Client: My target is a virion structural protein from Sphingobium, possibly just one domain of it. The site is mostly strands, with a few loop residues, and mixes aromatic and charged side chains.

Target sequence: MSFGAIINHPDGSRQFDTDHPALCLRGKGTLNQANSYQETPPGMGGYYLYAKFSYTGIAPMIAIRPNSCNAGMVKMNRTGNTFEYIFRLFRFSAGWSVQYWVFDLPTAPTSLVGTGDALVFWNDAGQVTFDSRFPPMKMVSSILPGKTYAVVPGTGAAYRETVETDVDSLGNPIVIWRTEDGGFERDGETIAPRLYDTFDHYYSPNDIVFTPSFFYVDVTNV

Starting nanobody: QVQLVESGGGLVQAGGSLKVSCAASGRTFSKYTMAWFRQAPGKEREFVSGIDRRGYTYYADSVKGRFTISRDNTKNTVSLQMDSLKPEDTAVYYCAATTNSTGRYDDPGEYDYWGQGTQVTVSS

Folding the sequences together gives this model.
């Protein structure tokens, strides 16, 4: 029998135990124009705005809070223990930004400075499973007034094709397929996928609809 | 192509309200993203508000909460209701349109069609 302890939140839900590490804050930052670059994806017309950051760790989960933009996590590249997260900006103002938080195992390296007095637990292998100086990831099922929220997004842009009839410059009937895609957008504390018209084409695509999964986290004072 | 004609500008006292409208003619209005820009004397044209073909709205920070954009695809119009007007809202207001709803929505260069403008003057 291994030695351990269990501590629950006041409502009886599990906060942590010594054998099952909880994700806690190990990184944060902001993407904005300074982190951005333009690129034309293979087989697509036009230039698209992207932004990225890298994080070195173990099993990170990324939460985002968009400001004056629509942004989706379109790719994650991993080289060893370094994770590169690539976001596409689908619609944005000049002053756009995306705040982000990285939650990871308590043993993951961090340049953040912990706050408050330390209460630290270890498992039987000597690995840290809890450190009170770093905020835990607080998943929530609903948003409340006076709190600040972010979402943990699934990978991939939201995507939809619709078919319309139109006329060409000579008045002849034509059929067009209207591509819509998008990422996450914030209105107040509501953060959800939102689609925008991006491309028209004259041939039916194979895929019709995709929406990434996501959940909310409370990042108040984080 | 689409032709855009603004109307409803005028003189109004600070704290008052005014509605400007943009009538579109030509091909399918419903496929355009519509926006209002404004230009005060000696200043660059700046974004005020936009609305895409699905009805999603965008506002510059300086007007959010005071201005409301709406569209009526049956009448081929886009409107901007301007409440709690301030002297710094004085400008020529321009209606603009594009078929591309992505990218930088506050850049005038992203819009293909423009109206002639309507003058809004807010007296103190």
């Amino acid at each position: 029998m291994s030695f351990g302890a269990i501590i629950n939140h006041p409502d009886g839900s599990r906060q942590f135990d010594t054998d099952h590490p909880a994700l806690c804050l190990r990184g944060k930052g902001t993407l904005n124009q300074a982190n951005s670059y333009q690129e034309t994806p293979p087989g697509m017309g036009g230039y698209y705005l992207y932004a990225k950051f890298s994080y070195t760790g173990i099993a990170p989960m990324i939460a985002i809070r968009p400001n004056s933009c629509n942004a989706g996590m379109v790719k994650m590249n991993r080289t060893g223990n370094t994770f590169e997260y690539i976001f596409r900006l689908f619609r944005f103002s000049a002053g756009w930004s995306v705040q982000y938080w990285v939650f990871d195992l308590p043993t993951a390296p961090t340049s953040l400075v912990g706050t408050g007095d330390a209460l630290v637990f270890w498992n039987d292998a000597g690995q840290v499973t809890f450190d009170s100086r770093f905020p835990p990831m607080k998943m929530v099922s609903s948003i409340l007034p006076g709190k600040t929220y972010a979402v943990v997004p699934g990978t991939g842009a939201a995507y939809r094709e619709t078919v319309e009839t139109d006329v060409d410059s000579l008045g002849n009937p034509i059929v067009i397929w209207r591509t819509e895609d998008g990422g996450f957008e914030r209105d107040g504390e509501t953060i959800a996928p939102r689609l925008y018209d991006t491309f028209d084409h004259y041939y039916s695509p194979n895929d019709i609809v995709f929406t990434p999964s996501f959940f909310y986290v409370d990042v108040t004072n984080v | 192509q689409v032709q855009l004609v603004e109307s409803g500008g005028g003189l109004v006292q600070a704290g008052g309200s005014l509605k400007v409208s943009c009538a579109a003619s030509g091909r399918t209005f419903s496929k355009y993203t519509m926006a209002w820009f404004r230009q005060a004397p000696g200043k660059e044209r700046e974004f005020v508000s936009g609305i895409d073909r699905r009805g999603y709205t965008y506002y510059a920070d300086s007007v959010k909460g005071r201005f409301t954009i709406s569209r009526d695809n049956t009448k081929n119009t886009v409107s901007l209701q301007m409440d709690s007007l301030k002297p710094e809202d004085t400008a020529v207001y321009y209606c603009a349109a594009t078929t591309n709803s992505t990218g930088r929505y506050d850049d005038p260069g992203e819009y293909d069609y423009w109206g002639q403008g309507t003058q809004v003057t807010v007296s103190s």

Consultant: All structures and binding effects discussed here are computed predictions, not laboratory measurements. Numbering runs sequentially along each chain, with no antibody scheme.

At the start, the binder's CDR3 loop lies along target F90 to A94, pairing backbone to backbone with F90 and F92. CDR2 faces target E180, R194, Y196 and D197, while CDR1 reaches target D168. Each candidate is built on and compared with the best design so far, the template.

Client: What does R to K at position 54, in CDR2, do?

Consultant: Predicted binding is stronger, and this becomes the template. Lysine keeps the salt bridge to target E180 without arginine's packing against it, and still sits near the positive target R160. Binder T102 gains contact with target Y196, so the smaller side chain may let the loops settle better.

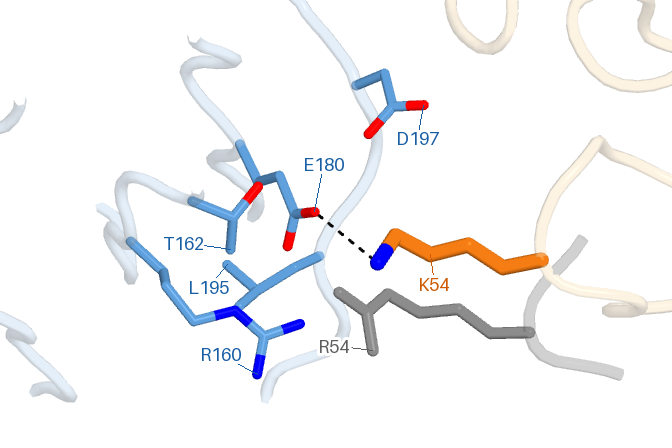
R to K at position 54, with the old side chain gray, the new one orange, and target residues, including R160 and E180, blue. In every panel, a dashed line is a polar contact in that particular model; the text follows the consensus of the predictions, so the two can differ.

Client: How about R to K at position 53, Y to D at position 56, G to L at position 103 and Y to R at position 105 together?

Consultant: Predicted binding is far weaker, so the template stays. In the template, binder R53 pairs with target E164 and D197, binder Y56 rests on target R194 and Y196, and binder G103 and Y105 bond to the backbone of target F92. The candidate cannot be placed reliably, and no single mutation can be blamed.

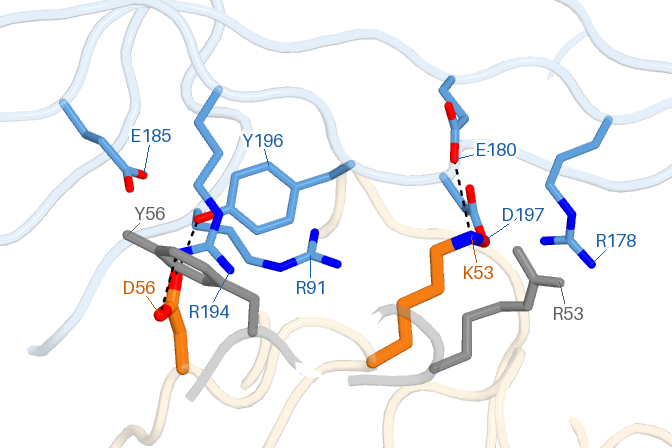
R to K at position 53 and Y to D at position 56, with target R178, R194, Y196 and D197.

Client: And T to D at position 102, in CDR3?

Consultant: That gives much weaker predicted binding and is dropped. Threonine lies against target Y196, whereas the aspartate candidate has no dependable placement. A charge may be costly to bury beside that ring.

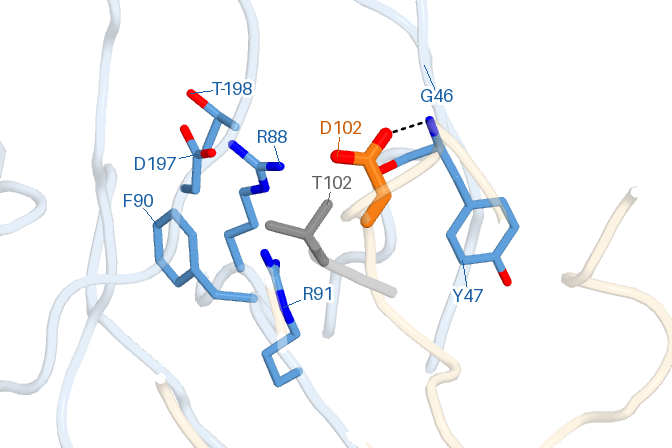
T to D at position 102, with target R88, F90, R91 and D197.

Client: What happens with R to N at position 53, in CDR2?

Consultant: Binding is predicted to be stronger, and the mutation is kept. Arginine forms salt bridges with target E164 and D197 but sits close to target R178. Asparagine hydrogen-bonds to D197, which also gains a salt bridge from binder K54. Relief of repulsion plausibly outweighs the losses, which include binder Y58's bond to target R91 and binder T102's contact with target Y196.

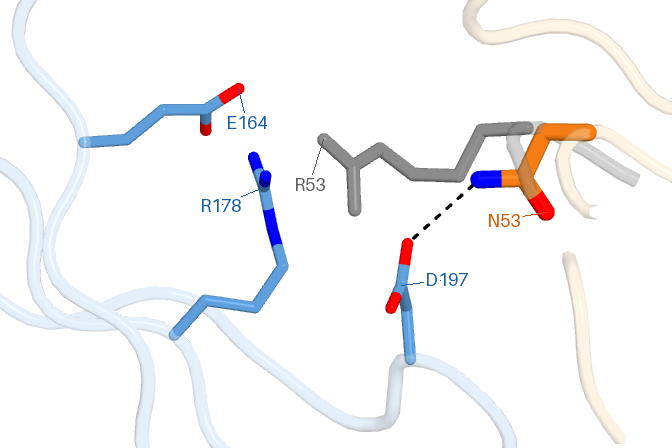
R to N at position 53, with target E164, R178 and D197.

Client: What about S to Y at position 101, in CDR3?

Consultant: Predicted binding is weaker, so serine stays. Both residues bond to target R91 through their backbone, but tyrosine gives up serine's hydrogen bond to the target D197 backbone. Binder T102 also loses its bond to R91, although binder Y58 regains one. In this loop, the ring seems to offer little in return.

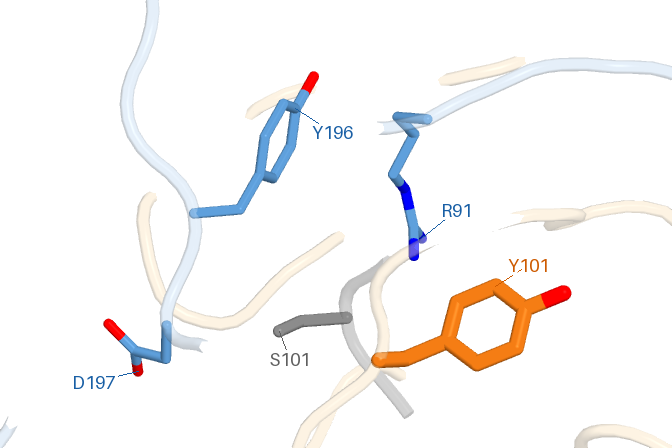
S to Y at position 101, with target R91, Y196 and D197.

Client: How does G to Q at position 103 fare?

Consultant: It weakens predicted binding and is set aside. Glycine pairs with the backbones of target F90 and F92. Glutamine keeps the F92 bond, leans on that residue and reaches the target Y47 backbone, but the F90 bond goes, as does binder S101's bond to target R91. Fitting a side chain here may shift the loop.

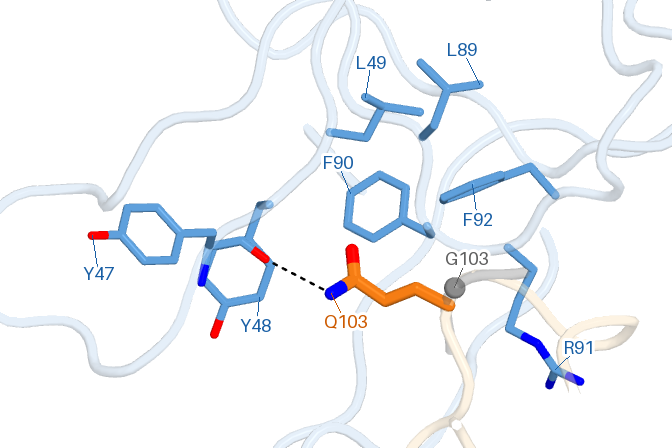
G to Q at position 103, with target Y47, F90 and F92.

Client: Suppose CDR3 takes N to R at position 100, G to S at position 103, R to K at position 104 and D to S at position 106?

Consultant: The prediction is far weaker binding, and none is kept. Binder N100 only grazes target R91, but binder G103, R104 and D106 hold the target stretch from F90 to A94. No trustworthy complex emerges, perhaps because that hold is disturbed, though the mutations' effects cannot be separated.

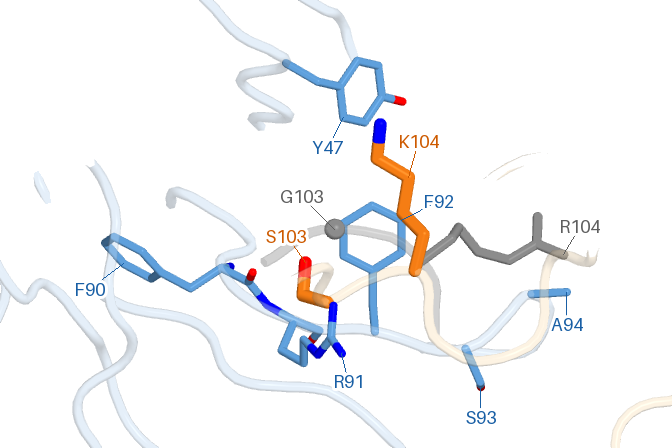
G to S at position 103 and R to K at position 104, laid onto the template's pose beside target F90, F92 and A94.

Client: What of G to I at position 103 alone?

Consultant: Predicted binding is much weaker, leaving the template as it is. Isoleucine retains the backbone bonds to target F90 and F92 and adds contact with target R91, so the contacts don't explain the result. One possibility is that a branched side chain strains a loop shape that glycine adopts easily.

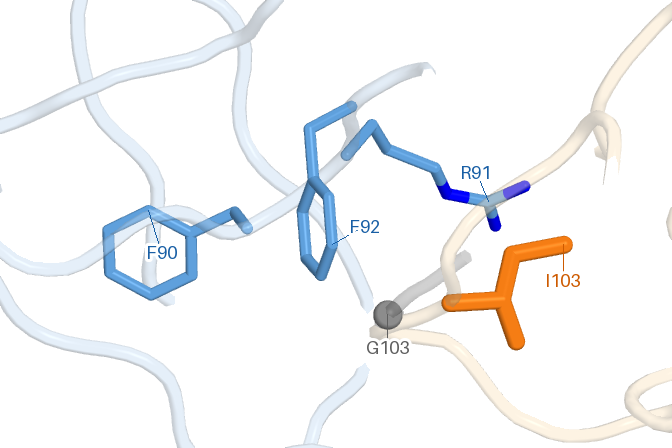
G to I at position 103, with target F90, R91 and F92.

Client: And D to I at position 106, further along CDR3?

Consultant: Far weaker binding is predicted, so aspartate remains. It sits against target S93 and hydrogen-bonds to the target A94 backbone. Isoleucine's side chain cannot make such a bond, which may be why this candidate finds no convincing position.

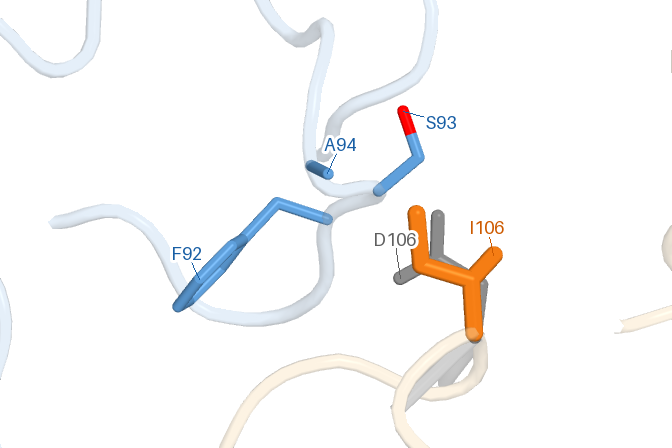
D to I at position 106, laid onto the template's pose beside target F92, S93 and A94.

Client: What comes of S to R at position 101, T to V at position 102, G to Q at position 103 and D to S at position 107?

Consultant: Together they strengthen predicted binding and form the new template. Binder R101 trades serine's bonds for packing against target Y48 and T198 and a salt bridge to target D181, despite the nearby target R88. Binder V102 keeps the backbone bond to target R91, and binder Q103 again engages target Y47 and F92. Position 107 makes no lasting contact either way, while binder D52 gains a salt bridge to R91.

Glutamine alone is unfavorable, so its neighbors may accommodate it or simply outweigh its cost.

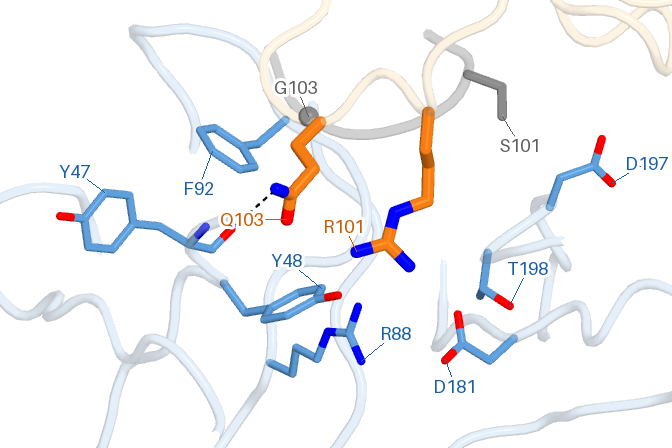
G to Q at position 103 and S to R at position 101, with target Y47, Y48, R88, F92, D181 and T198.

Client: In CDR1, what does R to K at position 27 do?

Consultant: Predicted binding is about the same, and the template is retained. Arginine touches target V167 and lysine has no consistent partner, suggesting that this contact matters little.

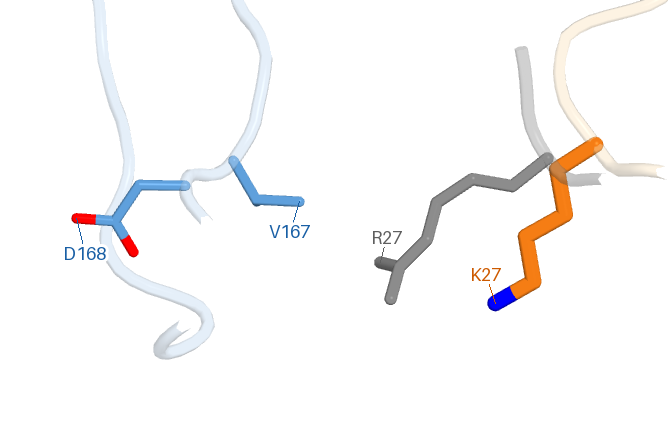
R to K at position 27, with target V167 and D168.

Client: And T to V at position 33, in the same loop?

Consultant: It leaves predicted binding essentially unchanged and is not adopted. Neither residue engages the target steadily. Binder K31 loses its salt bridge to target E164, at no evident cost.

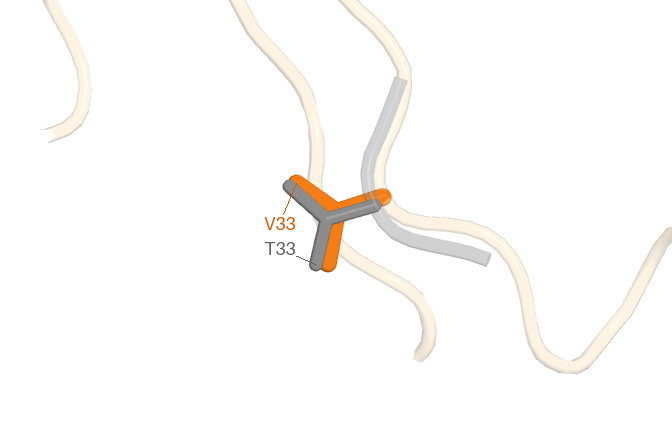
T to V at position 33, with no target residue close enough to be drawn.

Client: How about Y to R at position 56, in CDR2?

Consultant: Predicted binding becomes far weaker, so tyrosine stays. Its ring lies against target R194 and Y196, and with arginine the binder's placement is uncertain. Losing the ring while bringing a positive charge toward R194 is a likely cause. The earlier candidate with aspartate here also fares badly, though it carries other mutations.

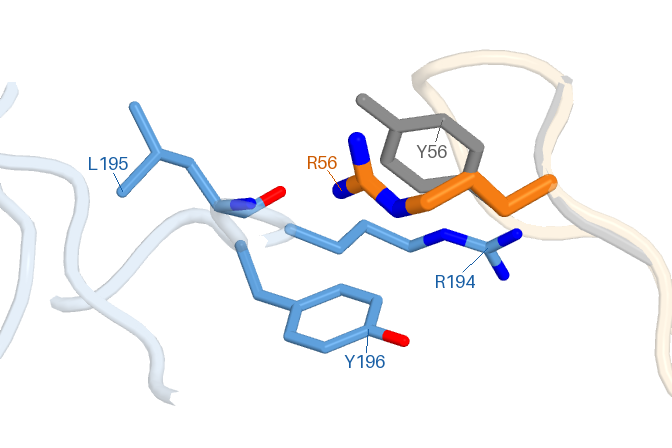
Y to R at position 56, laid onto the template's pose beside target R194, L195 and Y196.

Client: What follows from R to I at position 104, in CDR3?

Consultant: Binding is expected to be weaker, and arginine is kept. Both residues rest against target F92 and A94, so the local contacts offer no explanation. Further away, binder K31 loses its salt bridge to target E164 and binder Y56 comes off target Y196, hinting at a shift of the whole binder.

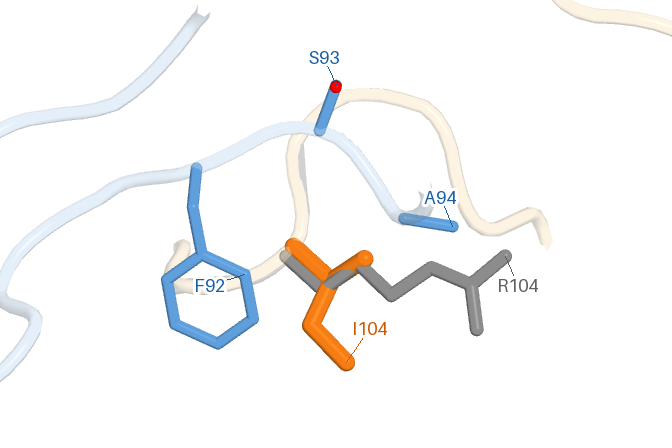
R to I at position 104, with target F92, S93 and A94.

Client: What about R to K at position 27, M to L at position 34, Y to H at position 58 and R to Y at position 101?

Consultant: This candidate has stronger predicted binding and takes over as the template. Binder Y101 preserves the packing against target Y48 and T198. It gives up the salt bridge to target D181 but hydrogen-bonds to target R88, where arginine faces a like charge, and to the target F90 backbone.

Binder H58 stays against target R91, exchanging tyrosine's bond to it and contacts with target Y196 for a bond to target E185. Binder K54 gains packing with target L195 and Y196, while binder K27 and L34 have no stable contacts. No mutation is isolated, but tyrosine at 101 finds partners it lacks in the earlier candidate, possibly because its neighbors have changed.

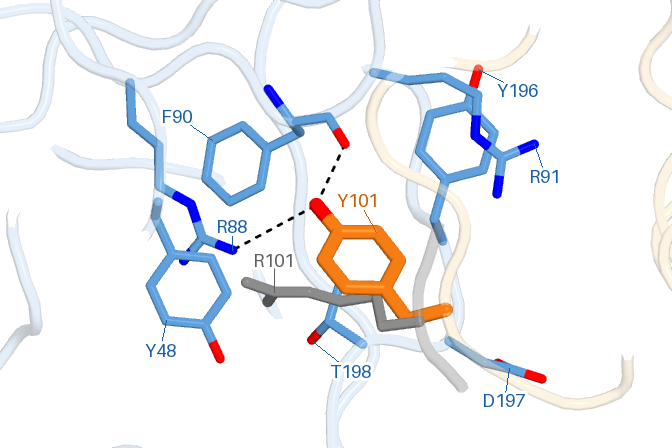
R to Y at position 101, with target Y48, R88, F90 and T198.

Client: And N to R at position 53, H to Y at position 58, Y to S at position 101 and Q to G at position 103?

Consultant: Restoring these starting residues makes predicted binding far weaker, so the template stands. Binder R53 pairs with target D197 and D200 but again approaches target R178, and binder Y58 swaps target E185 for Y196. Binder S101 bonds to target R91, D197 and T198, yet it and binder G103 leave target Y47, Y48 and R88 unengaged. Binder K54 also switches its salt bridge from target E180 to E164. Lost aromatic packing and renewed repulsion may both contribute.

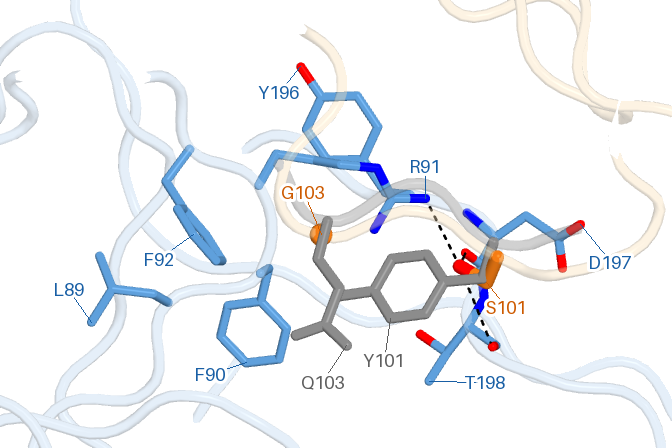
Y to S at position 101 and Q to G at position 103, with target F90, R91, F92, D197 and T198.

Client: What does D to V at position 106 do?

Consultant: Predicted binding is much weaker, and the mutation is discarded. Aspartate's contacts with target S93 and A94 give way to a complex with no reliable arrangement. As with isoleucine, a nonpolar side chain probably cannot replace its hydrogen bond.

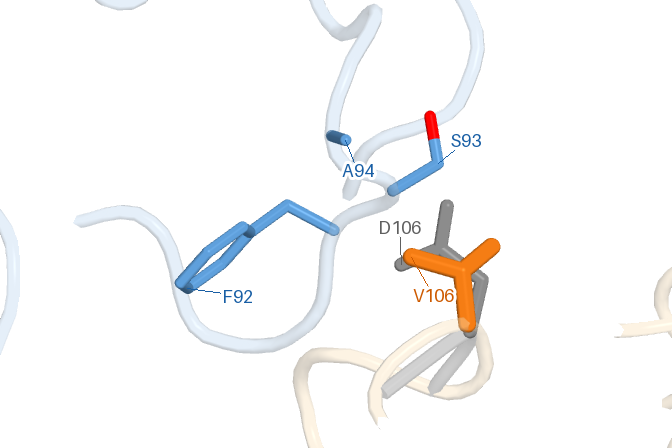
D to V at position 106, laid onto the template's pose beside target F92, S93 and A94.

Client: Which design is best overall?

Consultant: The current template, carrying K27, L34, N53, K54, H58, Y101, V102, Q103 and S107. Its predicted binding is far stronger than the starting nanobody's, and its interface is modelled with confidence.

Final sequence: QVQLVESGGGLVQAGGSLKVSCAASGKTFSKYTLAWFRQAPGKEREFVSGIDNKGYTHYADSVKGRFTISRDNTKNTVSLQMDSLKPEDTAVYYCAATTNYVQRYDSPGEYDYWGQGTQVTVSS

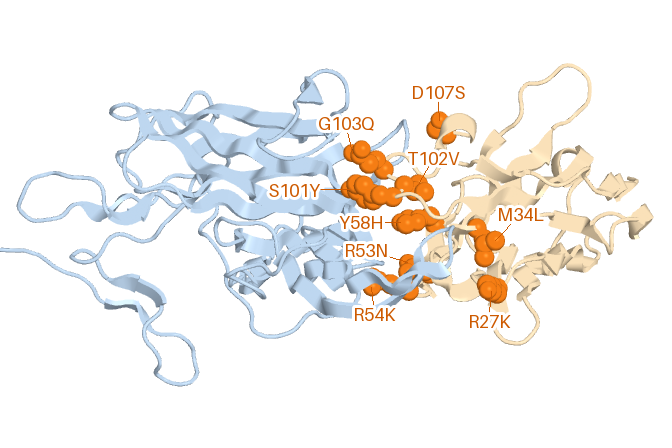
The whole final complex, with the target pale blue, the binder pale orange, and side chains that differ from the start as orange spheres.

Client: So what does this target want from a binder?

Consultant: The predictions favor a CDR3 whose backbone bonds to target R91 and F92 through binder V102, Q103 and Y105, with arginine at 104 and aspartate at 106 against target F92 to A94. Binder Y101 and Q103 extend the interface to target Y47, Y48 and R88, but succeed only within combinations, since each weakens predicted binding when introduced alone.

In CDR2, they favor a neutral hydrogen-bonding residue at 53 near target R178, lysine at 54 for target E180 and D197, and an aromatic ring at 56 against target R194 and Y196. Binder D52 and H58 engage target R91, though neither is tested alone. The CDR1 mutations at 27 and 33 matter little.

They argue against aspartate at binder position 102, arginine at 53 or 56, isoleucine at 103 or 104, and branched nonpolar side chains at 106.